The target is an SH3 domain-containing protein from Candidatus Promineifilum, and the sequence may cover just one of its domains. The site combines tryptophan-rich strands with loops bearing aromatic and acidic side chains. The binder is a 126-residue nanobody.

Target sequence: MTTWRAIKPWHVHYADPIRGAAGDRLALGRRDDEYPGWVWATAADGRAGWVPESWLNVEGESGVLLRGYTAAELPLEPGDVVRGELVESGWLWATHESGRDGWAPLDCLIAAHPPVEHP

Starting nanobody: DVQLVESGGGLVQAGGSLRVSCAASGRTDSINAMGWFRQAPGKEREFVAAIRWIGGITYYADSVKGRFTISRDSAKNTVYLQMNSLKPEDTAVYYCAAAFGLWAAAVDESGPYDYWGQGTQVTVSS

Predicted starting complex, target first:
Amino acid sequence: MTTWRAIKPWHVHYADPIRGAAGDRLALGRRDDEYPGWVWATAADGRAGWVPESWLNVEGESGVLLRGYTAAELPLEPGDVVRGELVESGWLWATHESGRDGWAPLDCLIAAHPPVEHP
Amino acid sequence: DVQLVESGGGLVQAGGSLRVSCAASGRTDSINAMGWFRQAPGKEREFVAAIRWIGGITYYADSVKGRFTISRDSAKNTVYLQMNSLKPEDTAVYYCAAAFGLWAAAVDESGPYDYWGQGTQVTVSS
Repeated sequence: MTTWRAIKPWHVHYADPIRGAAGDRLALGRRDDEYPGWVWATAADGRAGWVPESWLNVEGESGVLLRGYTAAELPLEPGDVVRGELVESGWLWATHESGRDGWAPLDCLIAAHPPVEHP
Repeated sequence: DVQLVESGGGLVQAGGSLRVSCAASGRTDSINAMGWFRQAPGKEREFVAAIRWIGGITYYADSVKGRFTISRDSAKNTVYLQMNSLKPEDTAVYYCAAAFGLWAAAVDESGPYDYWGQGTQVTVSS
């Protein structure tokens, strides 16, 4: 698991974007030819947002989530530590030390050595 | 809140060059895209160019490719549009726009922009 340290702040603008569990079916919308790999999606509860296509089993105009997902972003302050390896178009799927999962922009992060093992 | 202020507009002869800029102030640390639109009298607003912060991807309308260059200064939260080989049909009010976070992850000419500037006039004389 790769460790990253924030070198720039990141303020979360959207607090309650699309989320879902593995097996949830989403209605799929538009894609951006200049930014491949993301698709606009709407969940059954009406929440919408961008979802990586690699996280979906795409079935025509819908897709089934292969894993739990949120479009939520991680707030960052310089010095914050996050862990993650999966990168989609400049965004790291990461876990904050507090246990929160979300997307962190790689431009705000620098790769770091793993911390000492926790008890 | 974010404020966008355009500057650098003016009068220039056809074939000339002009550089417009847009400075963002306020809560700017999650801006992920900034772009330029323009509106000529009696016409609809049209996309000109955009740049995405994360990944550094640039977008241009076909009518300006090869003549205009968008760039950014992330230290100043400022985007620039260098306009070369200007034509009378480039005459318009040029508006800056900005989009935030993952919402801007797939920005295109129809993408959601959260904030807009008041515009700067560019006039190209023949």

Numbering is sequential along each chain and follows no antibody scheme. All structures here are models, and every outcome comes from a computed assessment of the interface, not from measured affinity. Substitutions are always in the binder, and each variant is built on and compared with the current lead, the best design so far.

Problem. The starting design has no reliable pose, so its contacts are unknown. What does R27→H/I54→R/A106→Y, a change in each CDR loop, do?

Solution. Predicted affinity decreases. The variant also lacks a reliable pose, so contacts cannot explain the result. The starting design remains the current lead.

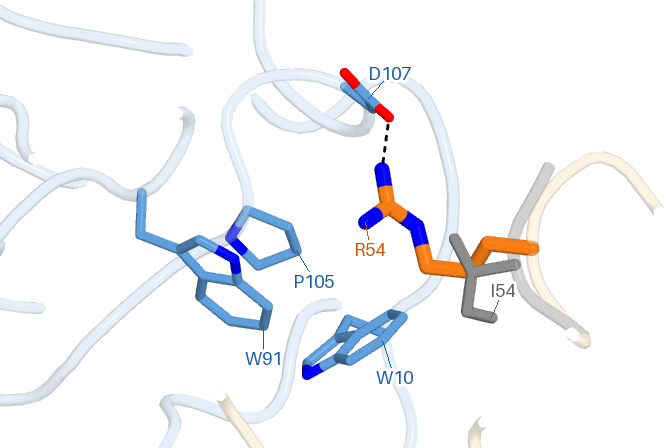
I54→R near target W10, W91, P105 and D107, with old side chains gray, new ones orange and target residues blue in all close-ups. Throughout, dashed lines are the polar contacts of just the one model drawn; a bond that most other predictions lack is treated as absent in the text.

Problem. Again with no starting contacts to go on, how does I54→R/A105→G/D114→I compare?

Solution. This variant is expected to be a much stronger binder and becomes the current lead. A credible pose appears: R54 forms a salt bridge with target D107, G105 grazes target R30, D32 and W50, and I114 rests against target H13 and Y14. Replacing a carboxylate with a hydrophobic group plausibly suits those rings, but no substitution can be credited alone.

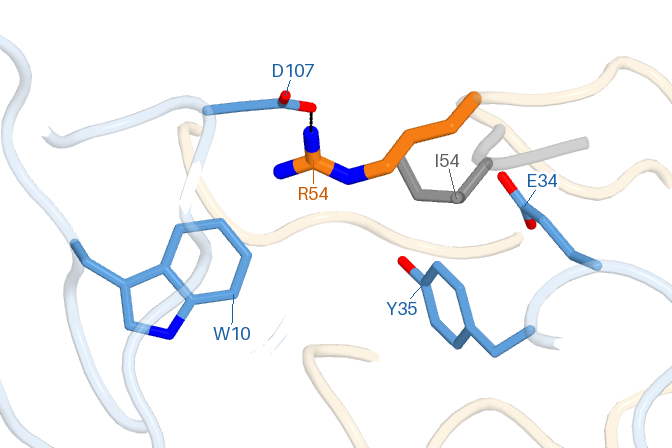
I54→R with target W10, E34, Y35 and D107.

Problem. Binder I57, in CDR2, lies against target D33 and E34. What follows from I57→D?

Solution. Predicted affinity decreases sharply, and the substitution is dropped. The model no longer settles on a pose, probably because the new carboxylate is repelled by its acidic neighbors.

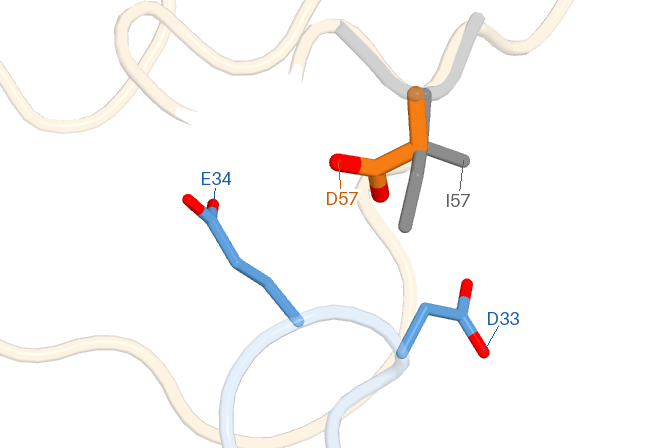
I57→D with target D33 and E34.

Problem. In CDR3, L102 nestles among target W38, E73, W91 and W103, while its backbone hydrogen-bonds to target W50 and E73. How does L102→S fare?

Solution. A much weaker binder is expected, and the current lead stands. No dependable pose remains. Serine could offer the same backbone groups, so the likely loss is leucine's nonpolar bulk among the tryptophans.

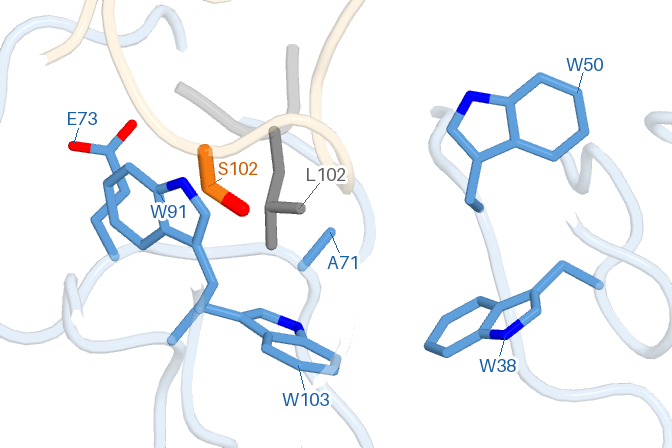
L102→S with target W38, W50, A71, E73, W91 and W103.

Problem. Binder A106 only brushes target R30 and W50, and I114 sits against target H13 and Y14. What is the net effect of A106→F/I114→A?

Solution. Predicted affinity is about unchanged, and the variant is not adopted. F106 packs against target R30 and W40, but A114 hardly reaches target H13, and binder I57 and Y59 lose their contacts with the target's D33–E34 loop. Gains and losses may cancel.

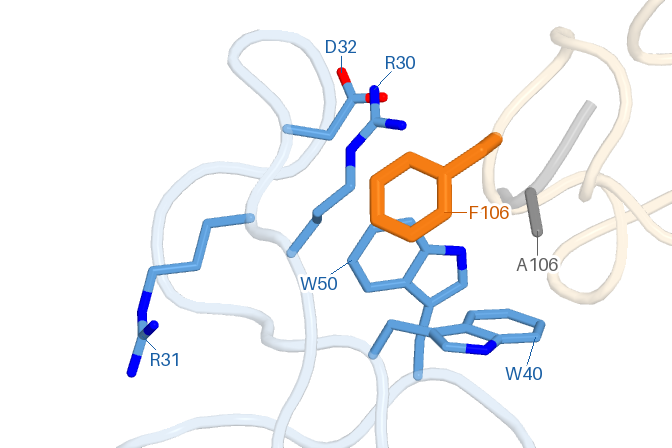
A106→F with target R30, R31, D32, W40 and W50.

Problem. Binder F100 and I114 both lean on target H13 and Y14, and the F100 backbone hydrogen-bonds to that tyrosine. What happens with F100→G/I114→V?

Solution. The variant is expected to be a weaker binder and is set aside. G100 makes no lasting contact, and V114 just skims target H13. Polar contacts also rearrange, with binder R52 losing its salt bridge to target E34 and binder R27 gaining one to target E77. Shrinking both side chains probably leaves the target's rings poorly covered.

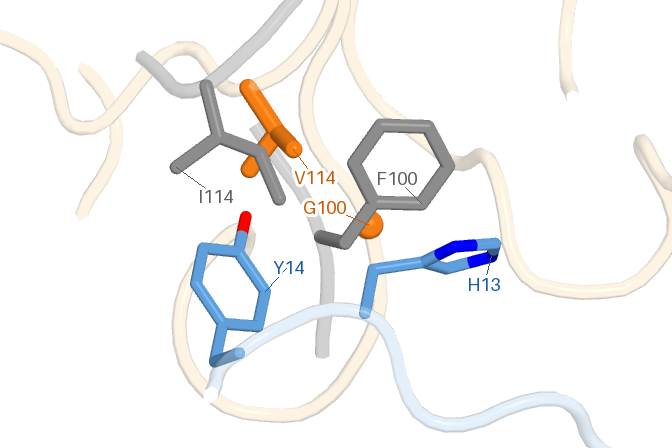
F100→G/I114→V with target H13 and Y14.

Problem. Binder L102 occupies the tryptophan pocket, while binder W103 lies against target Y14, P17 and A48. What does L102→F/W103→L do?

Solution. Predicted affinity decreases, so neither change is kept. L103 takes over the pocket formed by target W38, E73, W91 and W103, and F102 moves to target D32, Y35, W50 and W91. In CDR1, R27 and D29 lose hydrogen bonds to target H13 and H11. The rearrangement may cost more than it gains, though the pair does not reveal which substitution is responsible.

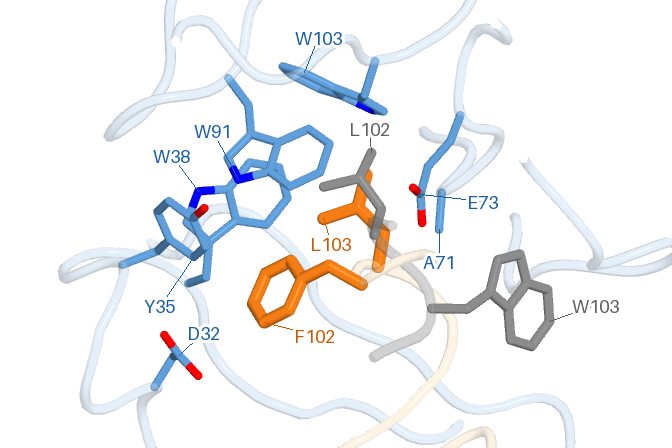
L102→F/W103→L with target D32, Y35, W38, A71, E73, W91 and W103.

Problem. Binder R54 pairs with target D107, F100 covers target H13 and Y14, and binder W103 meets target Y14, P17 and A48. How does R54→I/F100→L/W103→Y compare?

Solution. Predicted affinity falls steeply, and the current lead is unchanged. The pose becomes uncertain. Isoleucine cannot form the salt bridge, and both CDR3 side chains shrink, so any of these changes could contribute.

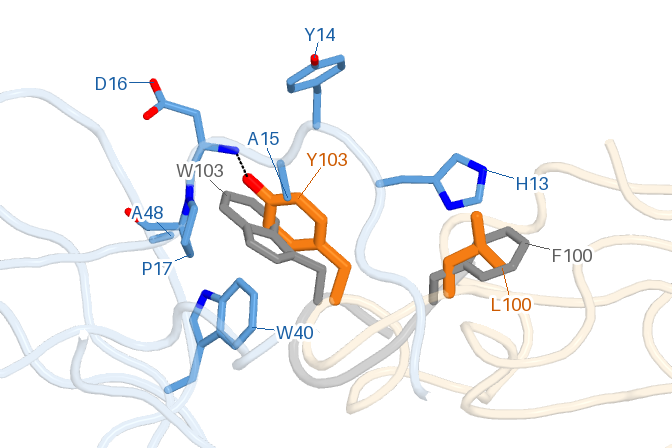
F100→L/W103→Y with target H13, Y14, P17, W40 and A48.

Problem. Binder Y59 touches and hydrogen-bonds to target D33, A104 has no persistent partner, and G105 grazes target R30, D32 and W50. What comes of Y59→S/A104→D/G105→A?

Solution. This variant, which is not carried forward, is expected to be a far weaker binder. It has no trustworthy pose. Possible causes include serine's short reach, a new charge near aromatic surface, and crowding where glycine was.

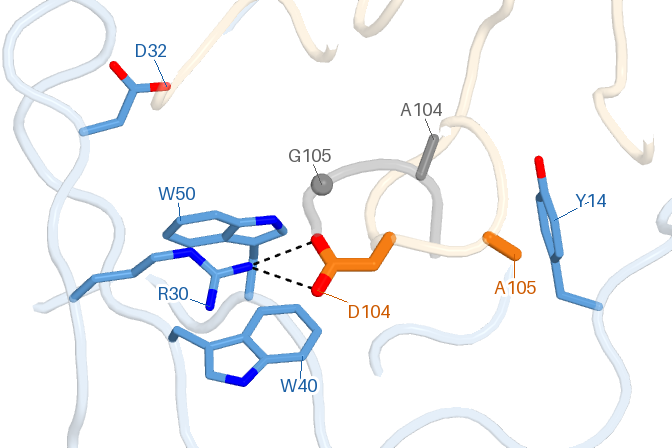
A104→D/G105→A with target Y14, R30, D32, W40 and W50.

Problem. Binder R27 rests on target H11 and makes a backbone hydrogen bond to target H13, while A106 brushes target R30 and W50. What does R27→H/A106→Y do here?

Solution. Predicted affinity increases, making this the current lead. H27 keeps the arginine's contacts, and Y106 packs against target R30, W40 and W50. The added aromatic surface is the likelier cause, although it is not isolated. Both substitutions appeared in the first variant, so their value seems to depend on the surrounding sequence.

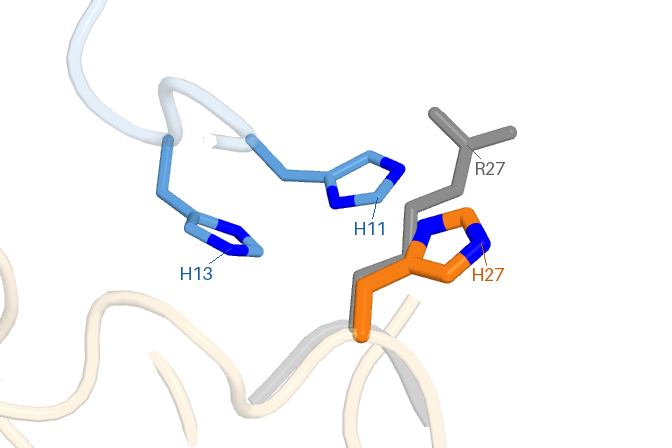
R27→H with target H11 and H13.

Problem. Binder R52 forms salt bridges with target D32 and E34 and also lies along E34. What is the effect of R52→Y?

Solution. A large decrease in affinity is predicted, and arginine stays. The variant finds no convincing pose. Tyrosine offers bulk and a hydroxyl, but this acidic loop apparently needs the positive charge.

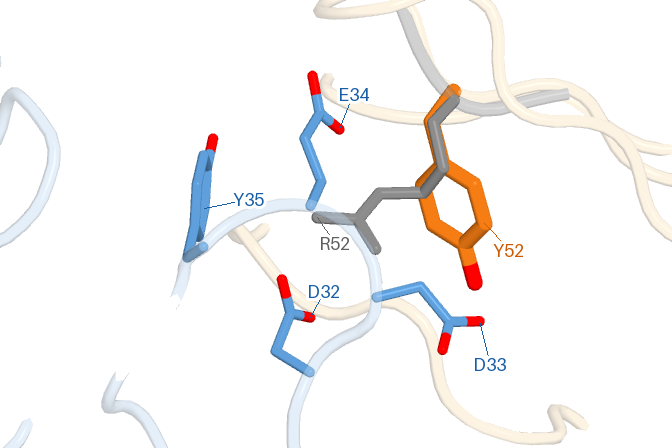
R52→Y with target D32, D33, E34 and Y35.

Problem. Binder E109 makes only glancing contact with target R30. How does E109→V fare?

Solution. The variant is expected to bind about as well as the current lead, which is retained. V109 has no stable target contact, and binder P112 loses a backbone hydrogen bond to target Y14. Position 109 appears peripheral.

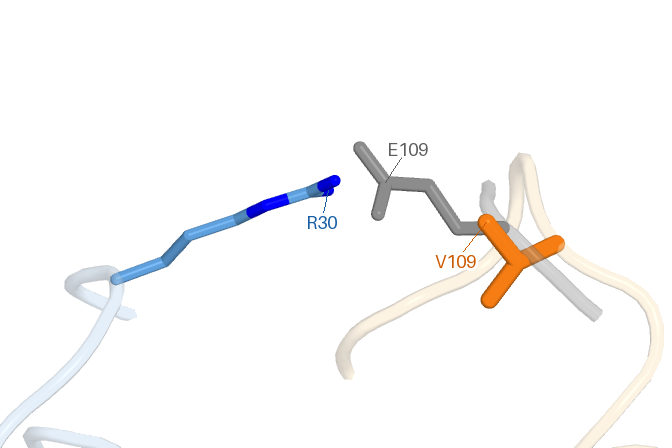
E109→V with target R30.

Problem. Binder H27 contacts target H11 and H13. D29 lies against target W10 and H11, hydrogen-bonding to the latter's side chain and backbone, and G105 skims target R30, D32 and W50. What follows from H27→R/D29→S/G105→P?

Solution. Predicted affinity decreases, and all three are discarded. R27 keeps the same contacts, S29 still bonds to target H11 but trades W10 for P9, and P105 lightly touches target D32 and W50. Binder G55, I57 and Y59 lose contacts with the acidic loop. A rigid proline might shift the binder, but the cause is not isolated.

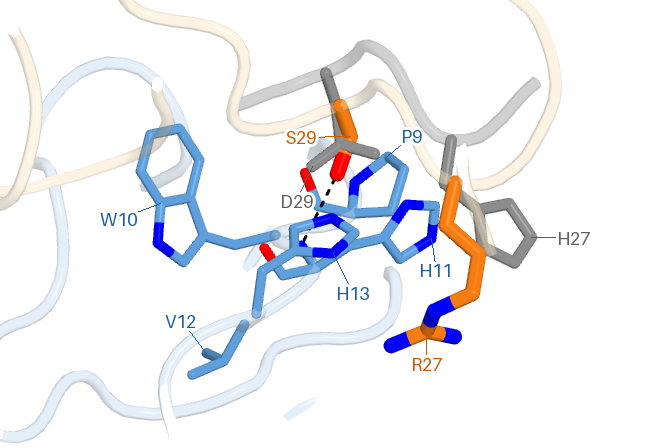
H27→R/D29→S with target P9, W10, H11, V12 and H13.

Problem. With D29 tucked against target W10 and hydrogen-bonded to target H11, what does D29→Y alone do?

Solution. It is expected to be a much weaker binder, so aspartate remains. No pose is well supported. Serine preserved hydrogen bonding here, which suggests that tyrosine is too large for this close polar fit.

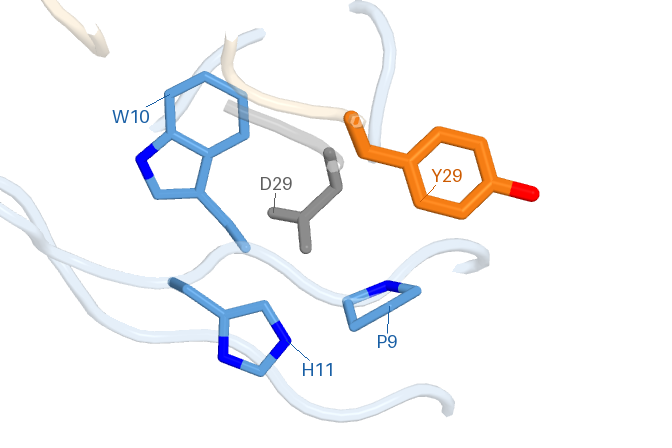
D29→Y with target P9, W10 and H11.

Problem. Binder W103 now lies against target Y14, P17, W40 and A48. How does W103→L fare by itself?

Solution. Predicted affinity increases, and the variant becomes the current lead. The pose shifts. L103 settles among target Y35, W38, E73, W91 and W103, with backbone hydrogen bonds to target W50 and E73. Binder L102 gains contacts with target W10 and Y35, and A104 with target P17, although binder N32, I57 and Y59 lose some.

The consecutive leucines probably fit the aromatic surface better. The earlier decrease with L102→F/W103→L may therefore reflect the phenylalanine, though that background also differed at positions 27 and 106.

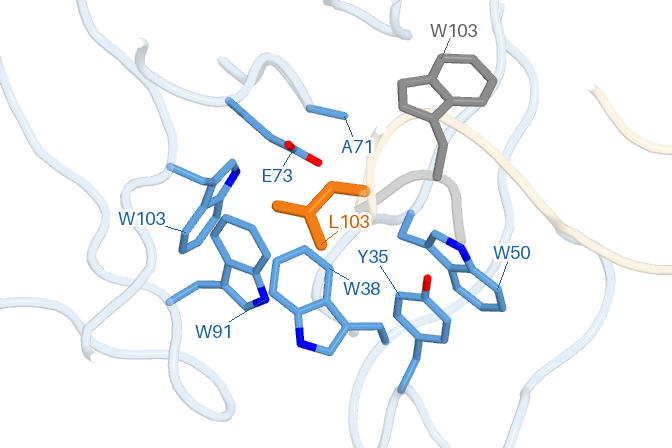
W103→L with target Y35, W38, W50, A71, E73, W91 and W103.

Problem. Binder S30 touches target W10 and hydrogen-bonds to the backbone of target H11. F100 and Y115 both lean on target H13, with Y115 also hydrogen-bonding to it. What does S30→V/F100→Y/Y115→L do?

Solution. Predicted affinity drops greatly, leaving the current lead in place. The pose can no longer be trusted. Losing the hydrogen-bonding hydroxyls at 30 and 115 is a plausible reason, but the hydroxyl added at 100 could also interfere.

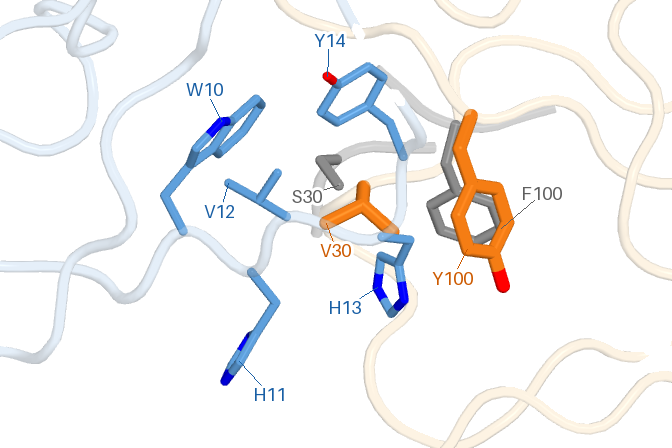
S30→V/F100→Y with target W10, H11, V12, H13 and Y14.

Problem. Binder H27 contacts target H11 and H13, and R54 now only grazes target W10, E34 and D107. Y106 covers target R30, D32, W40 and W50 and hydrogen-bonds to R30. How does H27→R/R54→S/Y106→S compare?

Solution. A far weaker binder is expected, and the variant is not kept. R27 preserves its contacts and S54 hydrogen-bonds to target E34, but S106 scarcely reaches target R30. Binder L102 moves back toward the pocket, and L103 loses target W38. Removing the tyrosine ring is the likeliest cause, though the other changes may contribute.

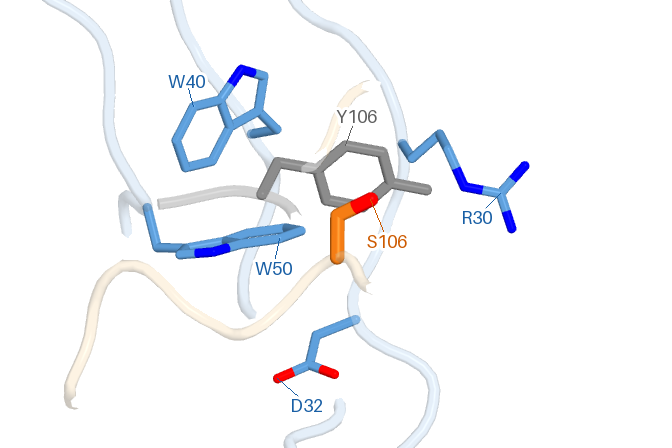
Y106→S with target R30, D32, W40 and W50.

The best design overall carries R27→H/I54→R/W103→L/A105→G/A106→Y/D114→I. It is expected to be a much stronger binder than the start, with moderate confidence in its modelled interface.

Final nanobody: DVQLVESGGGLVQAGGSLRVSCAASGHTDSINAMGWFRQAPGKEREFVAAIRWRGGITYYADSVKGRFTISRDSAKNTVYLQMNSLKPEDTAVYYCAAAFGLLAGYVDESGPYIYWGQGTQVTVSS

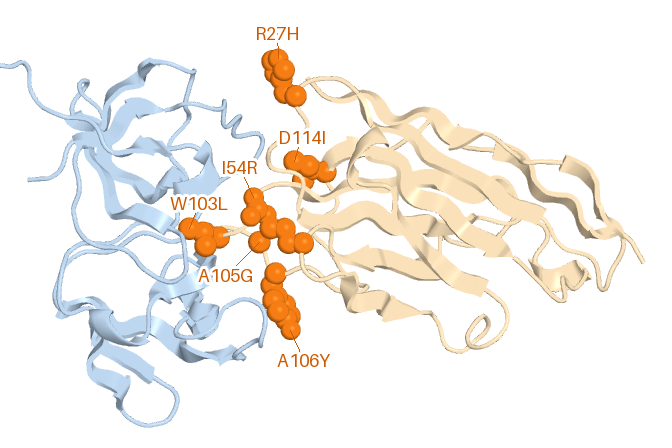
The final complex, with the target pale blue, the binder pale orange and side chains that differ from the start as orange spheres.

The predictions favor leucines at binder 102 and 103, with L103 in the pocket around target W38, W91 and W103 and its backbone bonded to target W50 and E73. They also favor arginine at binder 52 and uncharged isoleucine at 57 against the target's acidic D32–E34 loop, and a compact hydrogen-bonding residue at binder 29 beside target H11.

Support from combined substitutions is less direct. It points to tyrosine at binder 106 over target R30, W40 and W50, glycine at 105, serine at 30, and F100, I114 and Y115 around target H13. Binder R54 belongs to the favored design but loses its salt bridge once the pose shifts, and position 109 appears tolerant.

The models argue against a negative charge at binder 57, an uncharged residue at 52, a small polar residue at 102 and a bulky ring at 29. Combinations that shrink the side chains covering the target's aromatic patches are also generally disfavored.